# Side-chain swaps in a minibinder against a fructose PTS IIA component

The target was the D-fructose-specific IIA component of a Lachnospiraceae phosphotransferase system (F1P-forming, Frc family), possibly one domain of it: MQNIEALMTKDLILFDLKCLDREDCIRQMAGALLENGRITALEPYVESVMERERLGVTGIGMQVAIPHGKSSAVRTPSLVFARCDAGVDFRAMDGSLANLIFLIAVPSEAGDLHLRMLSQLARSLMHDGFRDKLLHAGTEEEVLDLLKGEG

The starting binder was a helical 94-residue design: SEEETEELRYYLVMIIFLGMNGDEKGLEEYAPKAREILKSEELQRLLKEFVDLIREYRELIKEGASDKAREKELKKIKKAVKKINKAYKKQQKQ

Here is the predicted structure of the unmutated complex.
């Protein structure tokens, strides 16, 4: 597992995201990956994430979703964070809309890296205090510090 | 305990994610961990029902089932999670 500083830069932290639906949310977050050289092509990566969305639910509840995709278009394992005040429907089992969205991108040949990233992130997100701090973070540095566990 | 409740929540989330991705090895990892928390015969029966529903959902995906059929199965899964949580709370009060 790579540390958070290899996975996420400040440019991959999107406050005030406004989107039409979960596909639009994913596309805007993937746009940040493209603009920052983390993926080589937008459409193949978005397609991989949307295929996973068709297979199952990535809304984990408690206002959180963790969409993810594995694609040959991914150059570097990456994590994007977005906060969307209006909420996005990721079909969470508790019926909540997602206000905290984490997009996981890994190369095709990364084995089970996406699952390890998912499990580590999901473990932190089960804590009420952690989610509350993310909902109220005012700077990208705060988000990065929270993900490091330095708080 | 609050820590145990958060761990159970995590394991149930991972069972859903791994099961819906078709990852049998990952599912086999997290179901035993949930079973260690869900100790009574009632809780273990509810967990098995939940895991069986996750596997059924995967079969619906493989078969190309309709949105309506998938939504019906998701409602069963949601109910199974609620049953586990309700019974777990009752156990913690003892």
């Amino acid at each position: 597992m790579q540390n958070i500083e290899a996975l996420m830069t400040k440019d991959l932290i999107l406050f005030d995201l406004k989107c039409l639906d979960r596909e639009d949310c994913i596309r805007q977050m993937a746009g940040a990956l493209l603009e920052n050289g983390r993926i080589t092509a937008l459409e193949p990566y978005v397609e991989s994430v949307m295929e996973r969305e068709r297979l199952g639910v990535t809304g984990i509840g408690m206002q959180v979703a963790i969409p993810h995709g594995k694609s040959s278009a991914v150059r570097t394992p990456s994590l994007v964070f977005a906060r969307c005040d209006a909420g996005v429907d990721f079909r969470a089992m508790d019926g909540s809309l997602a206000n905290l969205i984490f997009l996981i991108a890994v190369p095709s040949e990364a084995g089970d890296l996406h699952l390890r990233m998912l499990s580590q992130l999901a473990r932190s997100l089960m804590h009420d205090g952690f989610r509350d701090k993310l909902l109220h973070a005012g700077t990208e540095e705060e988000v990065l510090d929270l993900l490091k566990g330095e708080g | 305990s609050e820590e145990e409740t958060e761990e159970l929540r995590y394991y149930l989330v991972m069972i859903i994610f791994l099961g819906m991705n078709g990852d049998e090895k990952g599912l086999e990892e997290y179901a035993p961990k949930a079973r260690e928390i869900l100790k009574s015969e009632e809780l273990q029966r509810l967990l098995k029902e939940f895991v069986d529903l996750i596997r059924e959902y995967r079969e619906l995906i493989k078969e190309g089932a309709s949105d309506k059929a998938r939504e019906k199965e998701l409602k069963k899964i949601k109910k199974a999670v609620k049953k586990i949580n309700k019974a777990y709370k009752k156990q913690q009060k003892q």

The site on the target combined a helical face, running from Leu115 to Met126, with a loop from Gly56 to Met62. Arg52 and Met93 lay toward one end, Asp128 and Arg131 toward the other. The binder laid helix 1 across this surface, with support from helices 3 and 4.

Every structure and binding verdict here came from computation rather than experiment. Each mutant was built on, and compared with, the best design so far, the incumbent. Swapped residues are always the binder's, and their contact partners the target's.

## R9I and L18F

On helix 1, Arg9 lay against Met62 and Met126, hydrogen-bonded to the Met126 backbone and paired with Asp128. Leu18 rested on Leu115. In silico, the mutant looked like a downgrade. Ile9 kept only the Met126 packing, while Phe18 still met Leu115. Losing arginine's reach and polar contacts seemed the likelier cost.

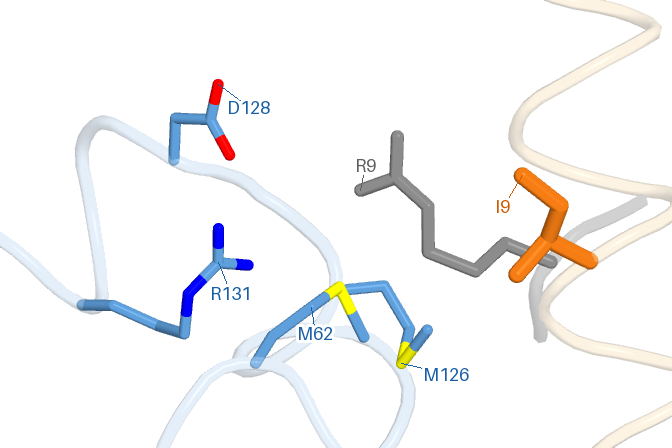
R9I by target Met62, Met126, Asp128 and Arg131, with the old side chain gray, the new orange and the target blue. Each close-up shows one of several predicted models, with close polar atoms joined by dashes; the text follows the consensus of the predictions, so the two can differ.

## E7Q and F17V

Glu7 formed a salt bridge with Arg123, and Phe17, midway along helix 1, packed against Thr58, Ile60 and Leu118. Predicted affinity stayed about level with the incumbent's. Gln7 found no steady partner and Val17 only grazed its neighbours, though binder Tyr30 gained a hydrogen bond to Ser119. Apparently neither the bridge nor the ring was essential.

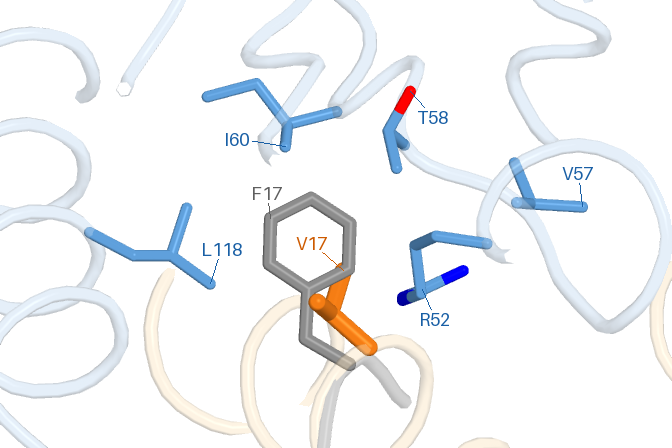
F17V among target Arg52, Val57, Thr58, Ile60 and Leu118.

## R9F and F17D

These swaps replaced the arginine paired with Asp128 and the ring lying on Thr58, Ile60 and Leu118. The modelled complex showed impaired binding. Phe9 kept both methionine contacts but no polar ones. Asp17 paired with Arg52 and touched Leu118, but left Ile60. A carboxylate is costly to desolvate beside hydrophobic residues, although either swap could have been responsible.

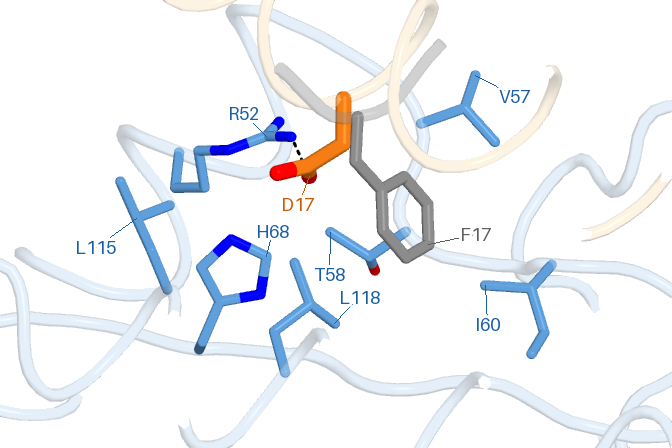
F17D with target Arg52, Thr58, Ile60 and Leu118.

## R9E and V13A

Arg9 bridged to Asp128, and a turn further on Val13 sat against Ile60 and Met126. I read this prediction as a large loss for binding. Glu9 held nothing steadily, Ala13 hardly reached Ile60, and binder Glu6 let go of His127. Putting an acid near Asp128 while shrinking a hydrophobic contact probably loosened this whole end.

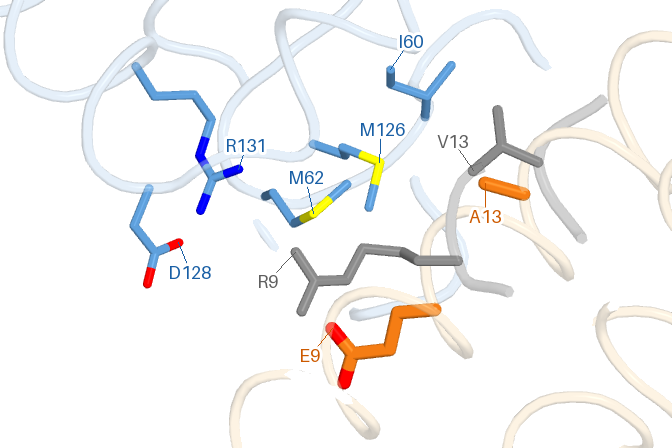
R9E and V13A near target Ile60, Met62, Met126 and Asp128.

## M14W and N21W

Met14 lay on Ser119, while Asn21, late in helix 1, packed against Arg52 and hydrogen-bonded to it. The double tryptophan was a weaker predicted binder than the incumbent. Trp21 spread over Arg52, His68 and the Gly56–Thr58 stretch without that hydrogen bond, and Trp14 merely brushed Ala122. The added surface apparently did not repay the lost fit.

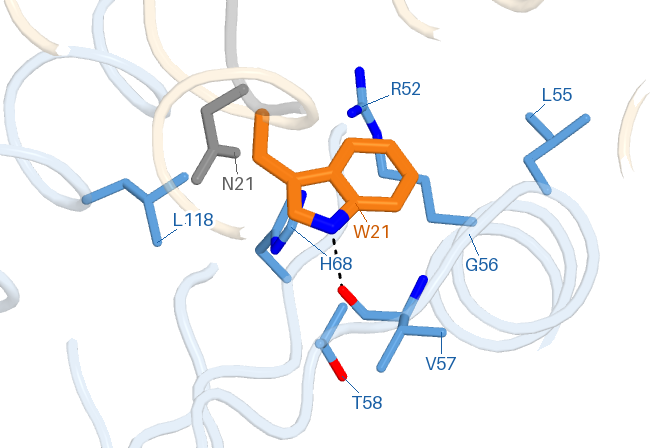
N21W by target Arg52, Val57 and His68, with the old binder laid onto the new pose.

## L74V and I77P

On helix 4, Leu74 touched Val57 and Ile77 touched Met93. Computationally, this was a step down. Both replacements barely reached their partners. Valine is shorter than leucine, and proline breaks a helix's backbone hydrogen bonding, so the supporting helix may have suffered along with its contacts.

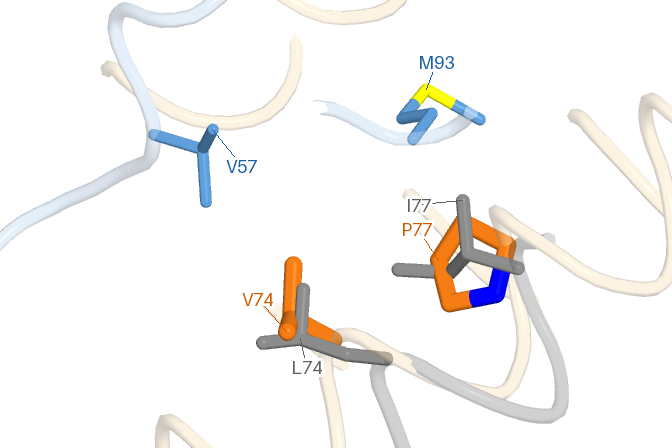
L74V and I77P opposite target Val57 and Met93.

## M14H and M20K

Two helix 1 methionines were swapped: Met14, on Ser119, and Met20, on Gly56. Expected affinity sank far below the incumbent's. The complex could not be placed with confidence, leaving no new contacts to interpret. Burying a lysine charge against the loop was one possible cause, and a poorly fitting histidine another.

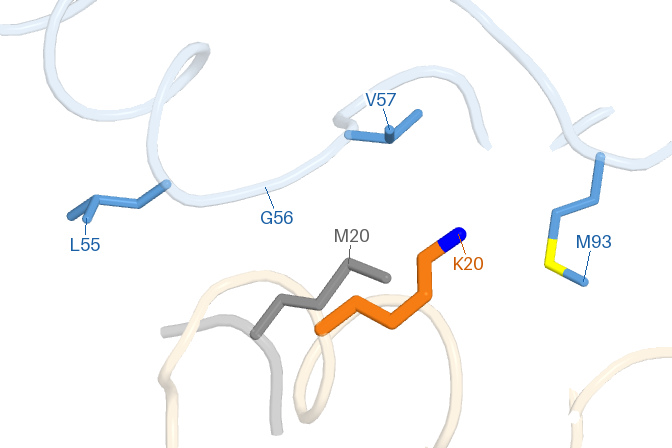
M20K with target Leu55, Gly56, Val57 and Met93.

## L18W and K78M

Leu18 packed against Leu115, and Lys78 on helix 4 against Met93. Modelled binding was essentially unchanged. Trp18 added contact with Asp112 and a hydrogen bond to Ser119, and Met78 stayed on Met93. Binder Arg9 lost its bridge to Asp128, so gains and losses may have cancelled. Position 18 evidently had room for a large ring.

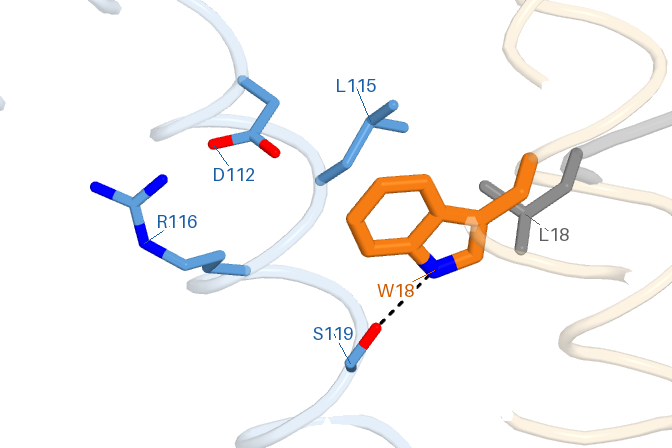
L18W by target Asp112, Leu115, Arg116 and Ser119.

## M14I and I61V

Met14 rested on Ser119, and Ile61 on helix 3 reached Leu55. To my eye, the prediction was a loss. Ile14 only skimmed Ser119 and Ala122, Val61 lost Leu55, and helix 4 gave up packing on Val57 and Met93. Like tryptophan and histidine, a branched isoleucine may have been a poor substitute for flexible methionine.

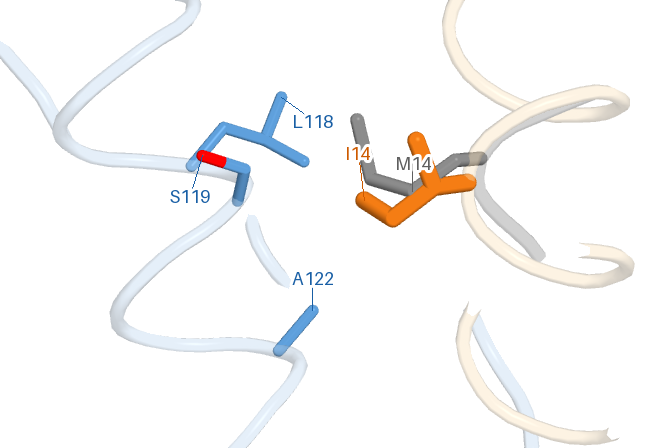
M14I facing target Leu118, Ser119 and Ala122.

## R9M and V13S

Arg9 spanned Met62, Met126 and Asp128, with Val13 alongside on Ile60 and Met126. This mutant was predicted to bind more weakly, and its pose shifted. Met9 just brushed Asp94, Ser13 hydrogen-bonded to the Ile60 backbone, and binder Glu6 left His127. The original pair probably helped hold helix 1 in register.

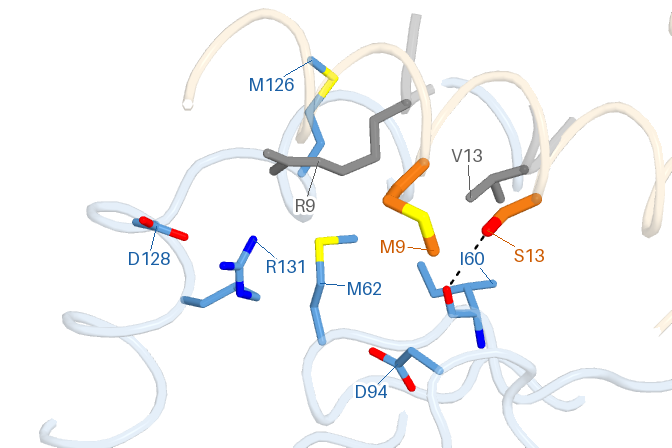
R9M and V13S with target Ile60, Met62, Asp94, Met126 and Asp128.

## Y57R and K78Q

Tyr57 on helix 3 lightly touched Leu55 and Gly56, and Lys78 lay on Met93. In silico, it was a wash. Arg57 hydrogen-bonded to the Leu55 backbone, perhaps too exposed a bond to matter. Gln78 still packed on Met93, suggesting that this contact did not need a charge.

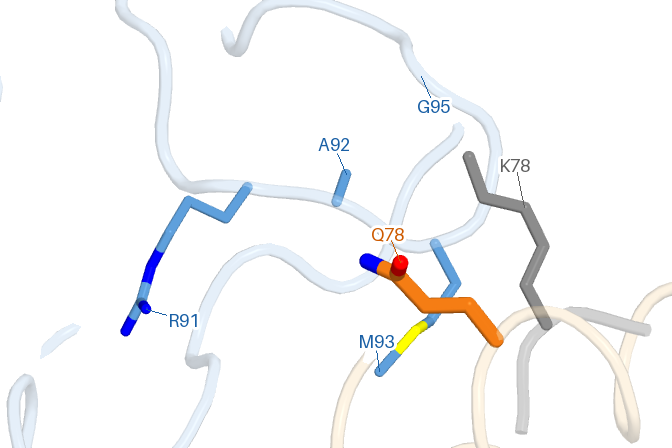
K78Q beside target Arg91, Ala92, Met93 and Gly95.

## Y10F and F17Q

Tyr10 lay across Ser119, Ala122 and Arg123, and Phe17 against Thr58, Ile60 and Leu118. Predicted affinity rose far above the incumbent's, and both swaps were carried forward.

Phe10 kept the tyrosine's contacts and added Met126. Gln17 still packed on Ile60 and Leu118, but also hydrogen-bonded to Arg52 and the Val57 backbone. Nearby, binder Asn21 gained a hydrogen bond to His68. Glutamine seemed to suit this half-polar pocket: longer than valine or aspartate, uncharged, and able both to donate and to accept hydrogen bonds. Its share could not be separated from that of Phe10.

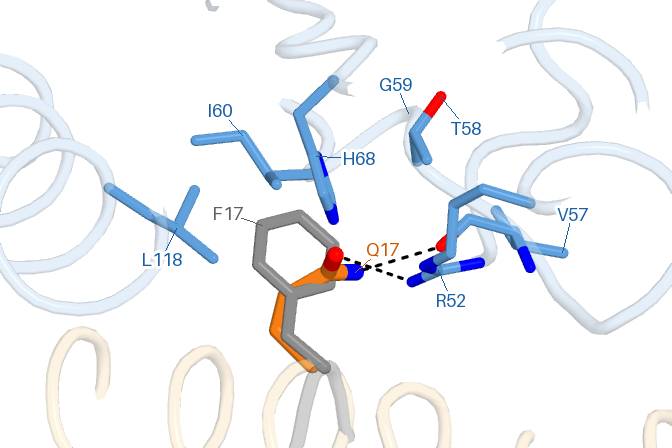
F17Q among target Arg52, Val57, Ile60, His68 and Leu118.

## I16A and E71R

Ile16 on helix 1 packed against Met93, while Glu71 on helix 4 grazed Arg91. The computed complex bound less well than the new incumbent. Ala16 scarcely reached Met93, and Arg71 had no steady partner. Lost hydrophobic cover was a plausible cause, as was bringing a positive charge near Arg91.

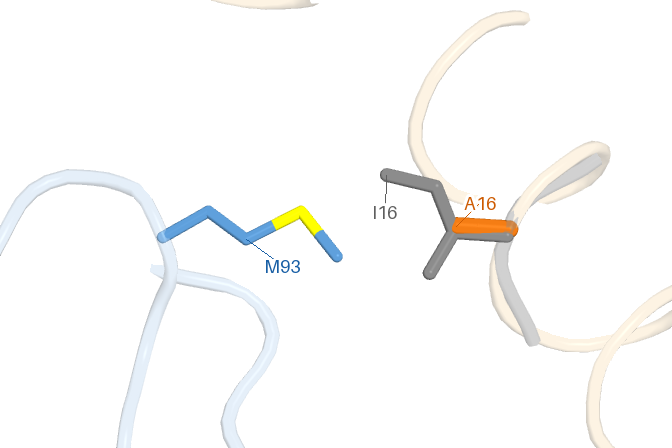
I16A opposite target Met93.

## L18M and D23H

Leu18 and Asp23, the latter in the loop after helix 1, both rested on Leu115. I took the prediction as a clear gain, and this mutant became the incumbent. Met18 stayed on Leu115, while His23 packed on both Leu115 and Asp112 and hydrogen-bonded to the latter. Binder Asp67 also paired with Arg54. Replacing an acid near Asp112 with a donor was an attractive explanation, though Met18 may have contributed.

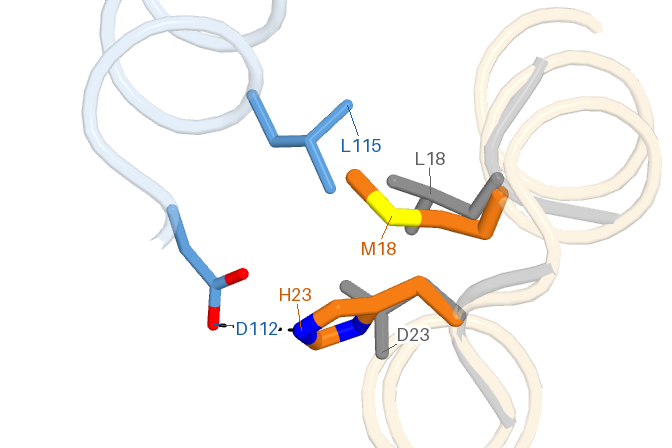
D23H and L18M by target Asp112 and Leu115.

## M20S and N85L

Met20 now covered Gly56 and Val57, whereas Asn85 on helix 4 had no steady contact. The mutant came out weaker than the incumbent in the model. Ser20 only skimmed the loop, Leu85 gained no partner, and packing slipped between binder Val13 and Met126 and between binder His23 and Asp112. Serine was probably too small to cover the loop.

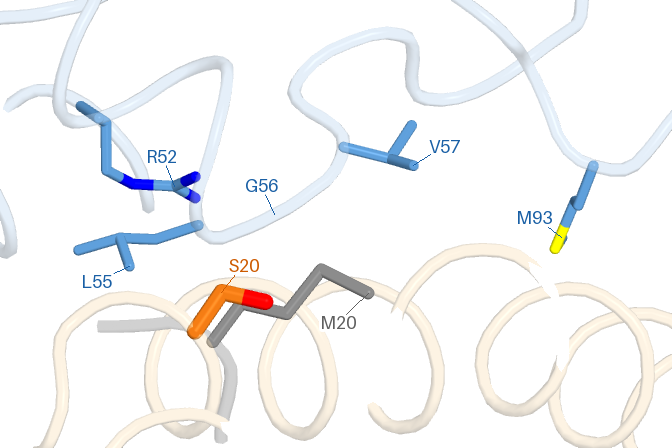
M20S near target Arg52, Leu55, Gly56 and Val57.

## E41A and K82Q

Neither Glu41 on helix 3 nor Lys82 on helix 4 steadily touched the target. The calculation showed no real difference. Ala41 and Gln82 made no steady contacts either, so these charges probably mattered little to the interface.

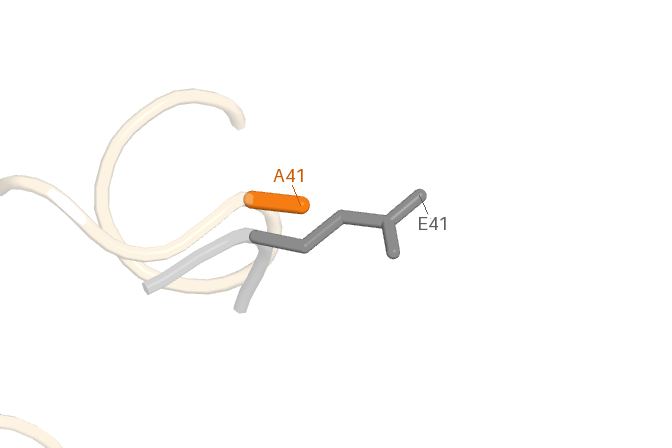
E41A, with no target residue close enough to draw.

## I61V and K78A

By now Ile61 only brushed Leu55, and Lys78 still packed on Met93. Expected affinity held about level. Val61 grazed Leu55 and even Ala78 reached Met93, although binder Asp67 lost its bridge to Arg54. Both positions seemed tolerant, which pointed to M14I as the likelier cost in the earlier I61V mutant, albeit on a different background.

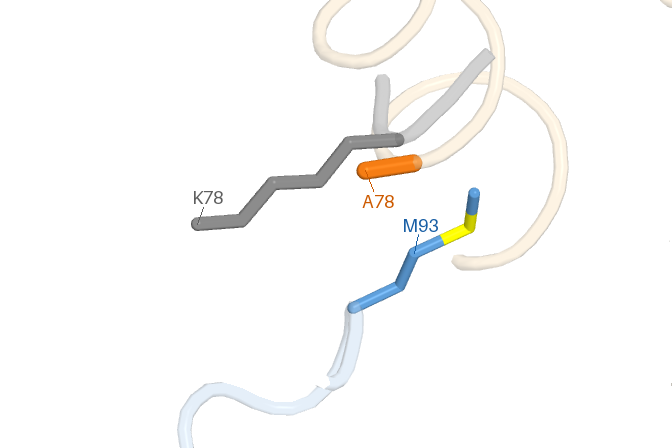
K78A beside target Met93.

## M20S and K78A

Met20 lay on Gly56 and Val57, and Lys78 on Met93. Following these swaps, predicted binding fell. Ala78 kept Met93, but Ser20 packed only on Gly56, and binder His23 lost Asp112 despite a new bridge to it from binder Lys25. With K78A tolerated in the previous mutant, M20S was the likelier culprit.

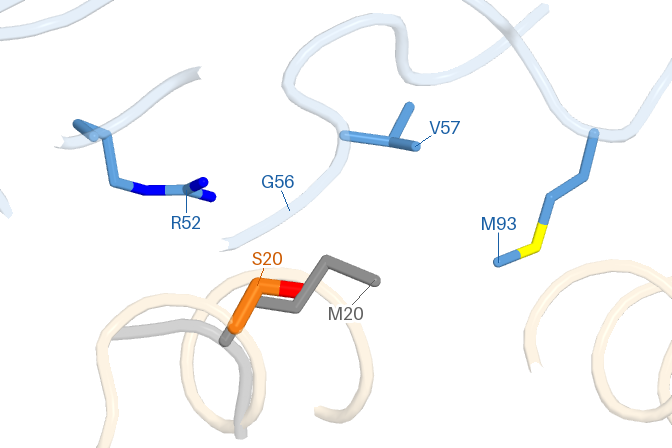
M20S with target Arg52, Gly56, Val57 and Met93.

## The best design and what the target wanted

The best design carried Y10F, F17Q, L18M and D23H, had a confidently modelled interface, and was predicted to bind far better than the start: SEEETEELRFYLVMIIQMGMNGHEKGLEEYAPKAREILKSEELQRLLKEFVDLIREYRELIKEGASDKAREKELKKIKKAVKKINKAYKKQQKQ

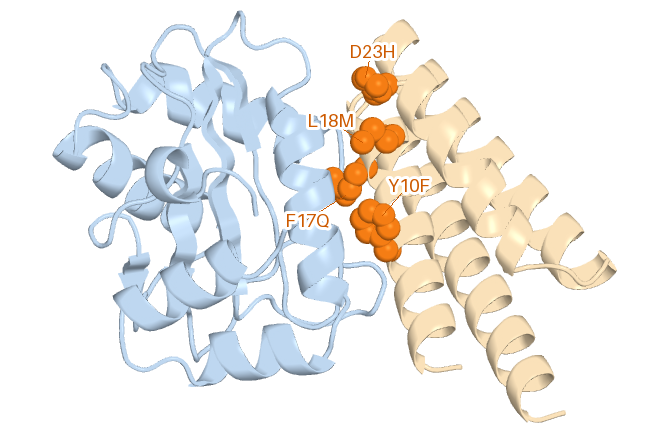
The final complex, target pale blue and binder pale orange, with side chains changed from the start as orange spheres.

The predictions favored an interface carried by binder helix 1. At its start they preferred Arg9, long enough to lie on Met62 and reach Asp128, with Val13 on Ile60 and Met126 and Phe10 on the helical face. Further along they favored flexible Met14 over Ser119, Ile16 on Met93, a hydrophobic residue at 18 on Leu115, and Met20 over the Gly56–Val57 loop.

Where the target turned polar, they favored neutral hydrogen-bonding groups that could also pack: Gln17 and Asn21 around Arg52, and His23 at Asp112. Positions 41, 61, 78 and 82 looked permissive.

Since swaps came in pairs, the cautions remained inferences. The predictions argued against replacing Arg9 or Met14, shrinking 13, 16 or 20, putting charge at 17 or 20, crowding 21 with tryptophan, and introducing proline into helix 4.